A nanobody against a thioredoxin family protein from Streptomyces

A binder at this site on a Streptomyces thioredoxin family protein had to reconcile two kinds of chemistry. The surface held aromatic and aliphatic side chains, which favor being shielded from water, alongside acids, amides and exposed backbone groups, which are costly to bury without a polar partner. All structures described here were computed rather than measured, and so was every verdict on whether a swap strengthened binding, weakened it or left it alone.

Target sequence: MGTTDHRHVESLNSPGMIDLTELDTFYAVTQLERLSIWFFDADWCGPCRLVHVRYRNLAEHYGDQVLFYRVAVDDVPEICEALHVQQIPSTFAYRMGEALDWPWPGFSAATTQEDYQGWIDKHL

Starting nanobody sequence: QVQLVESGGALVQPGGSLRLSCAASGFISKGSNLRWYRQAPGKEREWVAGMIVYNGSTSYEDSVKGRFTISRDDARNTVYLQMNSLKPEDTAVYYCNVQVLQNYWGQGTQVTVSS

Here is the predicted structure of the unmutated complex.
């Protein structure tokens, strides 16, 4: 049986993850004292789907303690050009205007929920 | 995508002034964090000054506050470090750094403060 719902796009309206639509939002949110995680993806990117599920789970776990943003490179190409996005999937973390060393910028099959939470908990 | 070239390093006497330049080939967006670092012989590289382009906020390492000023000129796509009241302790290679998502570094320019 072929798949009947390839068009399911959970990420666009998922609780806890926010789609970036304006460049000024990136500038403003990255200045906040609250940690923000920025996930760059596209619908055609196979590995991005798994990473998206992981981040949606993290967003649900942390609630409003951490802001999780999705940046769909096909929806906002001018923003991605302005930010010099080089590859997808990619992930960056910010707090108070400074980029933090998020250890998993791309896809990693072995990374666990506990790995992500360990890093985030140290940076709350 | 962004290349940085520092210039302006020189030998100067204590109490003198010097302005370093960092020319960028590639635009510096409103999302950029601009920074100067320095590395003295036998020491680790240390942060000196920074600017958040979005709101113009600047910050400085304690030992340079009041003596050094970071600035930028959008028309020339250039970052500056004005250094006044120079001391022998300021002797170092100075590095320009620009970050949006990725870090971009220049090659460094030598500043020597000596009689």

Residues were numbered sequentially along each chain, without an antibody numbering scheme. In the starting model, the binder's CDR3 placed L101 among target residues F26, F40, L83, V85, F92 and Y94. Beside it, V100 lay against target L83 and hydrogen-bonded through its backbone to target Y94. In CDR1, K30 and R35 formed salt bridges with target D24 and E98, respectively, while Y54 in CDR2 rested on target Y27 and Q31. Each new design was made from, and compared with, the best design so far.

In the first design, Q102->K was predicted to keep binding about steady. The CDR3 glutamine had touched target Q86 and F92, whereas lysine kept only F92. The pose shifted: binder S29, G31 and R35 gained hydrogen bonds to target A82, Y27 and G97, respectively, while K30 left target Y27 and N33 lost its bond to target G97. These changes may have offset one another, and the swap was not kept.

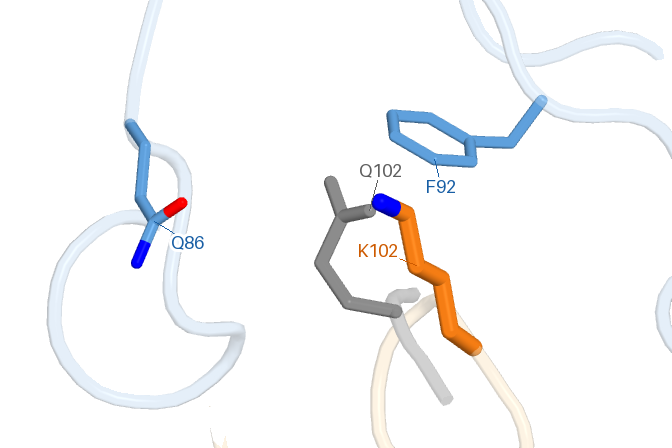
Q102->K beside target Q86 and F92, with the old side chain in gray, the new one in orange and target residues in blue. Only one of the repeated predictions is pictured each time, with dashes for its possible hydrogen bonds; the text follows the consensus of the predictions, so the two can differ.

If the binder took on L101->I, its engagement with the target was expected to be impaired. Leucine had sat within the hydrophobic cluster around target F26, F40 and F92, but the isoleucine variant could not be placed reliably. Isoleucine has the same volume and branches closer to the backbone, which suggested that shape mattered here as well as hydrophobicity.

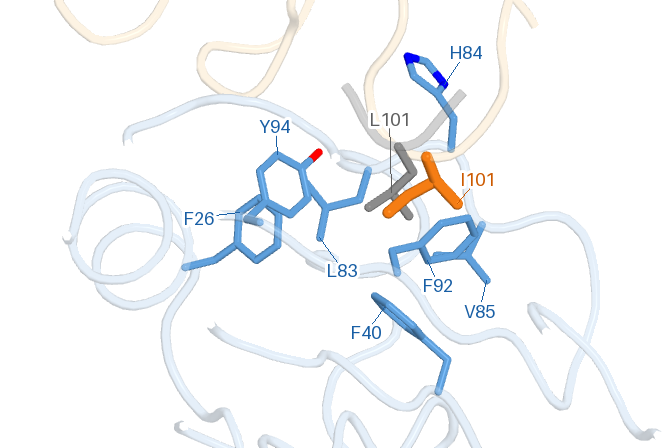
L101->I among target F26, F40, L83, F92 and Y94.

For Y104->V, the predicted outcome was a loss of affinity. This CDR3 tyrosine had only grazed target H84 and Q86, yet valine left the complex without a dependable model. Such light contacts hardly explained the loss, although a broad ring may have helped to support the loop.

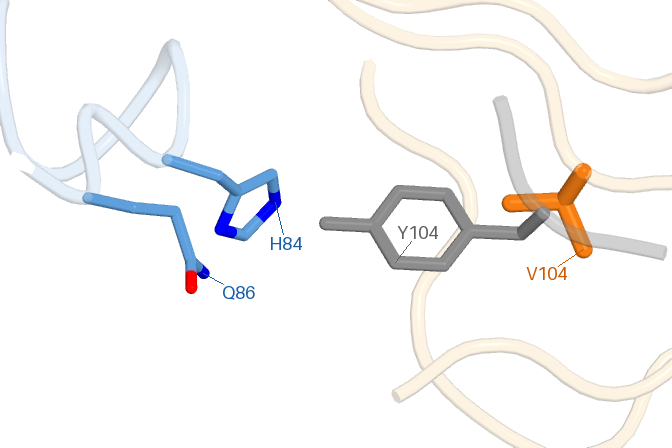
Y104->V near target H84 and Q86.

The swap L101->N lowered predicted binding, and no trustworthy pose emerged. Asparagine branches much as leucine does, but ends in a polar amide. Among target F26, F40, L83 and F92, that amide would probably have given up water without finding enough hydrogen-bond partners.

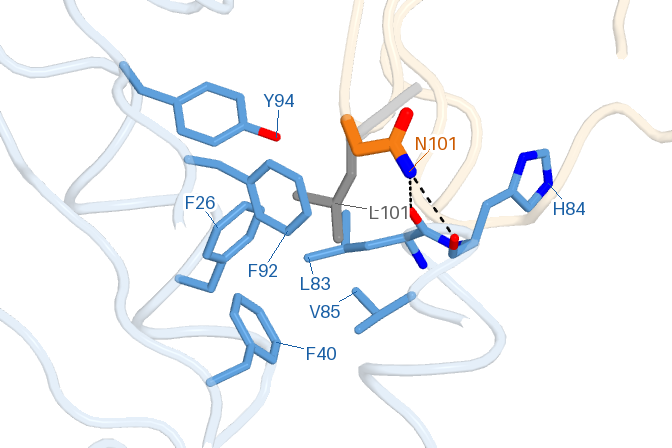
L101->N among target F26, F40, L83 and F92.

With L101->F, engagement was likely to be impaired, according to the calculation. Phenylalanine might have suited the aromatic target residues around leucine, but the binder's position became uncertain. A larger, flat, rigid side chain plausibly fitted that space less well.

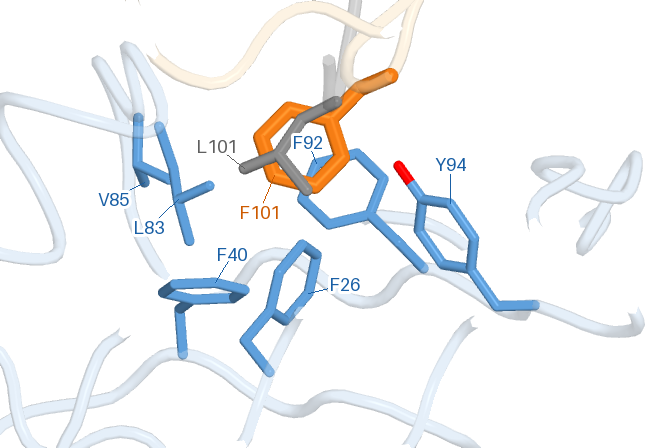
L101->F with target F26, F40, F92 and Y94.

The computed result of I52->E was a loss of affinity. The CDR2 isoleucine had made only glancing contact with target Q31 and G97, and the glutamate variant had no well-defined pose. A negative charge may have been unwelcome beside G97, whose neighbor in the target was the acidic E98.

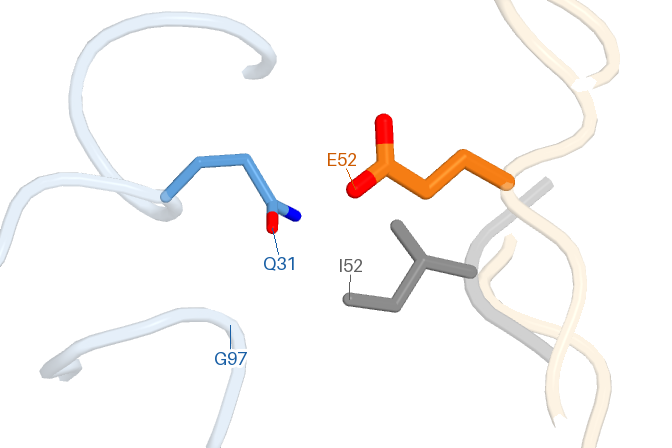
I52->E near target Q31 and G97.

Next, Y104->W raised predicted binding. Where tyrosine had brushed target H84 and Q86, tryptophan packed against Q86, probably because its wider ring offered more surface to the glutamine. The backbone hydrogen bond to target Y94 also passed from binder V100 to L101, suggesting a small adjustment of CDR3. This became the best design so far, and W104 was carried forward.

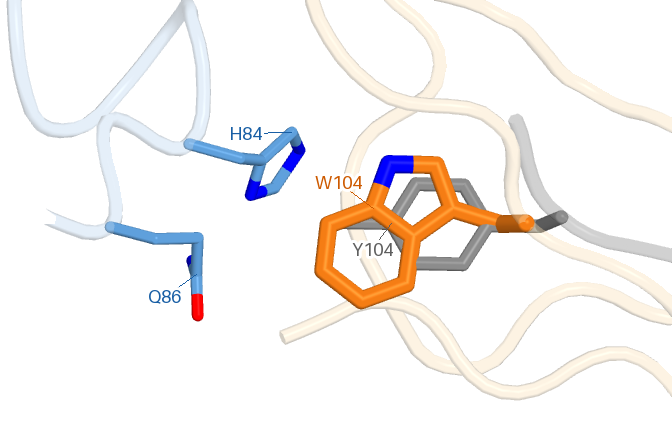
Y104->W beside target H84 and Q86.

If the binder then took on L101->Y, its engagement was expected to be severely impaired. Leucine now provided both the hydrophobic packing and the backbone bond to target Y94, and tyrosine yielded no credible arrangement. It presumably shared phenylalanine's excess bulk while adding a hydroxyl that was hard to bury.

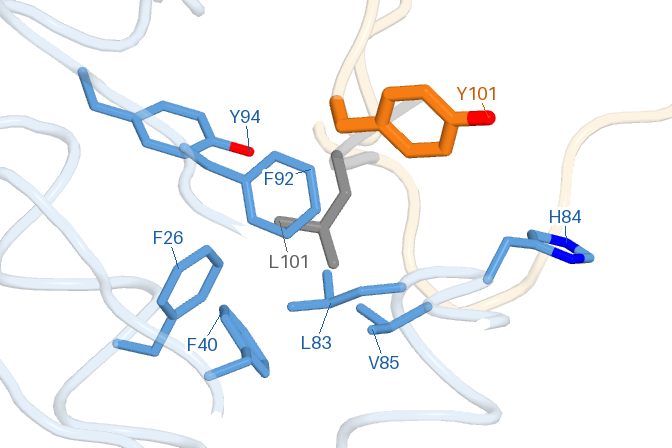
L101->Y among target F26, F40, L83, F92 and Y94.

For V100->I, the predicted outcome was a gain of affinity. Valine had touched target L83 and H84; isoleucine retained only L83, while binder S29 gained a hydrogen bond to target Y27. An extra methylene could have improved the fit against the nonpolar L83, though the contacts did not clearly account for the gain. The best design so far now carried Y104->W/V100->I.

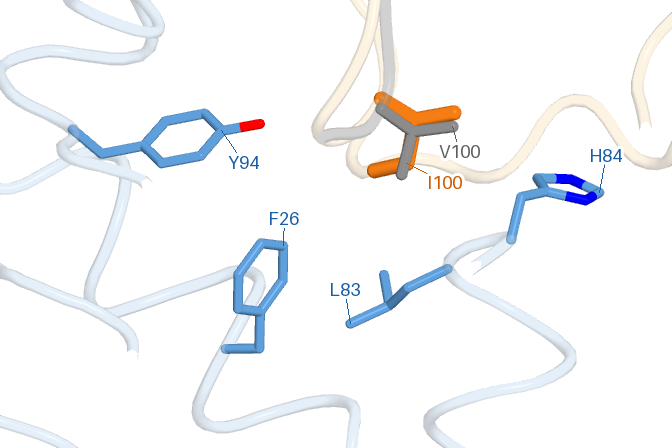
V100->I with target F26, L83, H84 and Y94.

In the binder's CDR1, G31->E sharply lowered predicted binding. Glycine had only just reached target Y27, and with glutamate the complex could not be modelled with confidence. There may have been no room for a side chain, or the loop may have needed a backbone conformation that glycine adopts more easily than other residues.

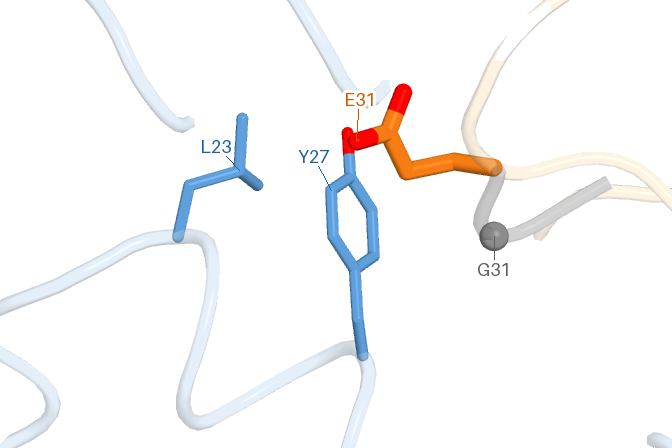
G31->E, with the variant laid onto the earlier design's pose, near target L23 and Y27.

With L101->G, engagement was expected to be greatly impaired, and no reliable pose was found. Glycine could in principle still make the backbone bond to target Y94, but had nothing to set against F26, F40, L83 and F92. The swap probably emptied that space and loosened the loop.

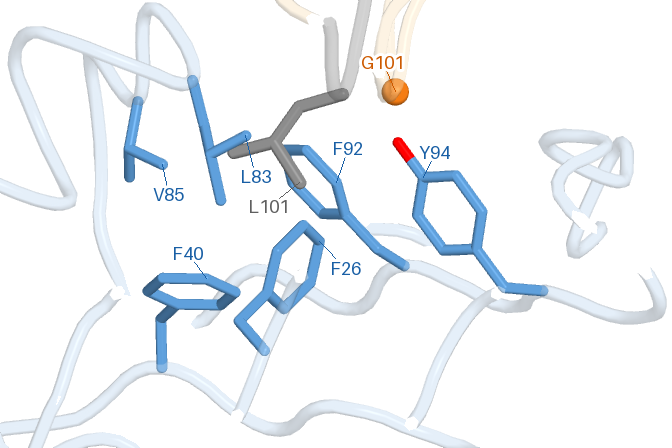
L101->G among target F26, F40, L83, F92 and Y94.

The computed result of G31->W was a large loss of affinity. Tryptophan might have extended glycine's faint contact with target Y27 into ring stacking, but the binder's placement was left unresolved. Since an acid and an aromatic both fared badly, crowding or backbone strain seemed a likelier cause than charge.

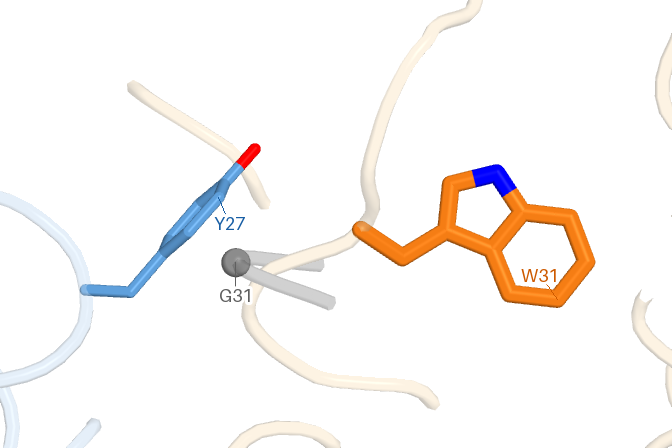
G31->W beside target Y27.

Tried again, now in the presence of I100 and W104, L101->I sharply lowered predicted binding. Once more, leucine's packing against target F26, F40, L83 and F92 gave way to an uncertain pose. The neighboring swaps had apparently not made the site tolerant of a differently branched side chain.

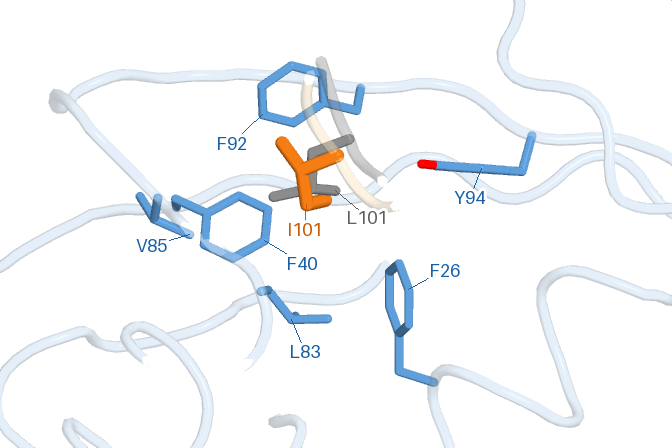
L101->I in the later background, among target F26, F40, L83 and F92.

If the binder took on N33->P, its engagement was predicted to be badly impaired. The CDR1 asparagine had hydrogen-bonded to the backbone of target G97, and proline gave no convincing complex. Proline cannot donate a hydrogen bond and also constrains the backbone, so either effect could have been responsible.

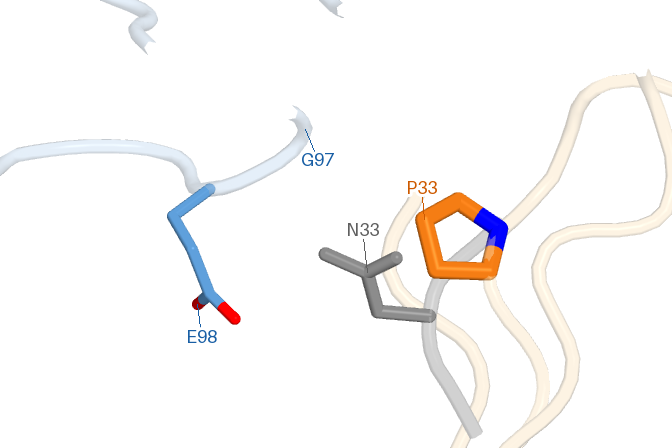
N33->P near target G97 and E98.

For the reversion W104->Y, the predicted outcome was a large loss of affinity. Tyrosine hydrogen-bonded to target Q86 in place of tryptophan's packing. Binder I100 and L101 gained contact with target H84 and V85, respectively, and the backbone bond to target Y94 moved from L101 to I100. However, binder V2 lost target H84, and S29 lost its bond to target Y27. This mixed exchange did not readily explain so large a drop, but the result again favored the broader ring.

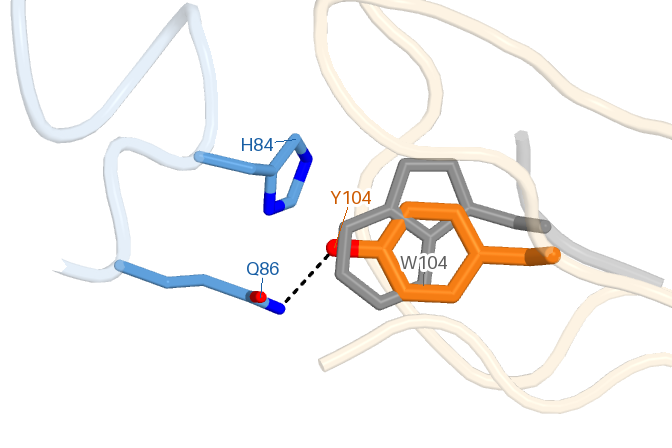
W104->Y beside target H84 and Q86.

In CDR2, Y54->R lowered predicted binding substantially. Tyrosine had lain across Y27, A28 and Q31 of a target helix, whereas the arginine variant lacked a dependable pose. A flexible, charged chain probably could not replace the ring's flat packing surface, even with the acidic D24 on the same helix.

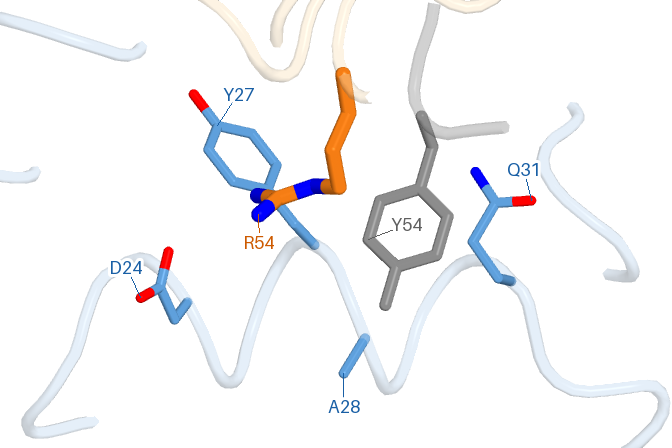
Y54->R with target D24, Y27, A28 and Q31.

With I52->N, engagement was expected to be greatly enhanced. Isoleucine had scarcely touched target Q31, whereas asparagine hydrogen-bonded to it. Elsewhere, binder Q1 gained a backbone bond to target H84, binder F27 packed against target A82, and binder Q99 bonded to the backbone of target A99, although S29 lost its bond to target Y27. A short, neutral amide apparently suited Q31 as the longer, charged glutamate had not, and may have helped to seat the whole binder. The swap was kept.

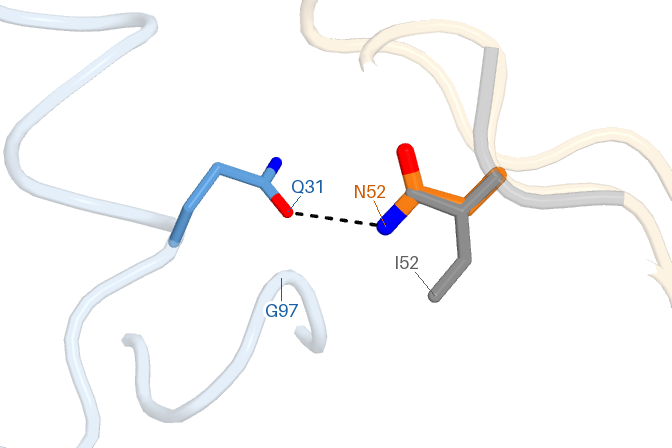
I52->N near target Q31 and G97.

The best design overall therefore carried Y104->W/V100->I/I52->N. Its interface was modelled with confidence, and it was predicted to bind far better than the starting nanobody.

Final nanobody sequence: QVQLVESGGALVQPGGSLRLSCAASGFISKGSNLRWYRQAPGKEREWVAGMNVYNGSTSYEDSVKGRFTISRDDARNTVYLQMNSLKPEDTAVYYCNVQILQNWWGQGTQVTVSS

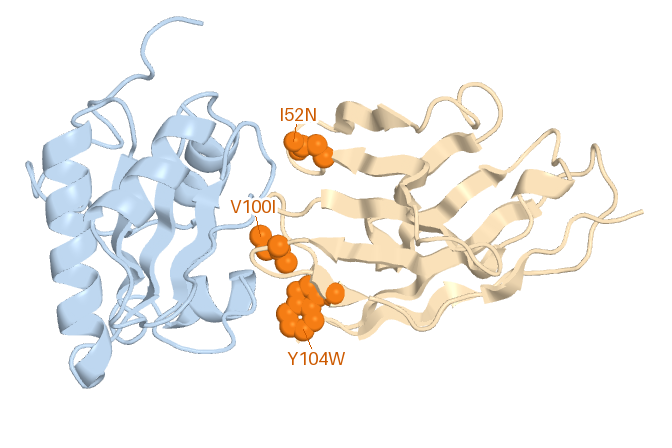
The whole final complex, with the target in pale blue, the binder in pale orange and the side chains that differ from the start as orange spheres.

Taken together, the predictions favored a closely fitted hydrophobic center in CDR3. Binder position 101 called for leucine against target F26, F40, L83 and F92, with its backbone bonded to Y94; the smaller, aromatic, polar and differently branched replacements all fared worse. Isoleucine was preferred to valine at 100, where it finally touched target F26 and L83. At 104, the broad ring of tryptophan was favored against target H84 and Q86 over tyrosine, which in turn outperformed valine. Position 102 tolerated either glutamine or lysine beside target F92.

Around that center, the predictions favored a neutral amide at binder position 52 for target Q31, tyrosine at 54 across the Y27 helix, asparagine at 33 for the G97 backbone, and glycine at 31. The salt bridge from binder R35 to target E98 was present in both the starting and final models, though no swap tested it. The changes to avoid, on this computed evidence, were replacing L101, shrinking the ring at 104, and introducing a large side chain at 31, proline at 33, glutamate at 52 or arginine at 54.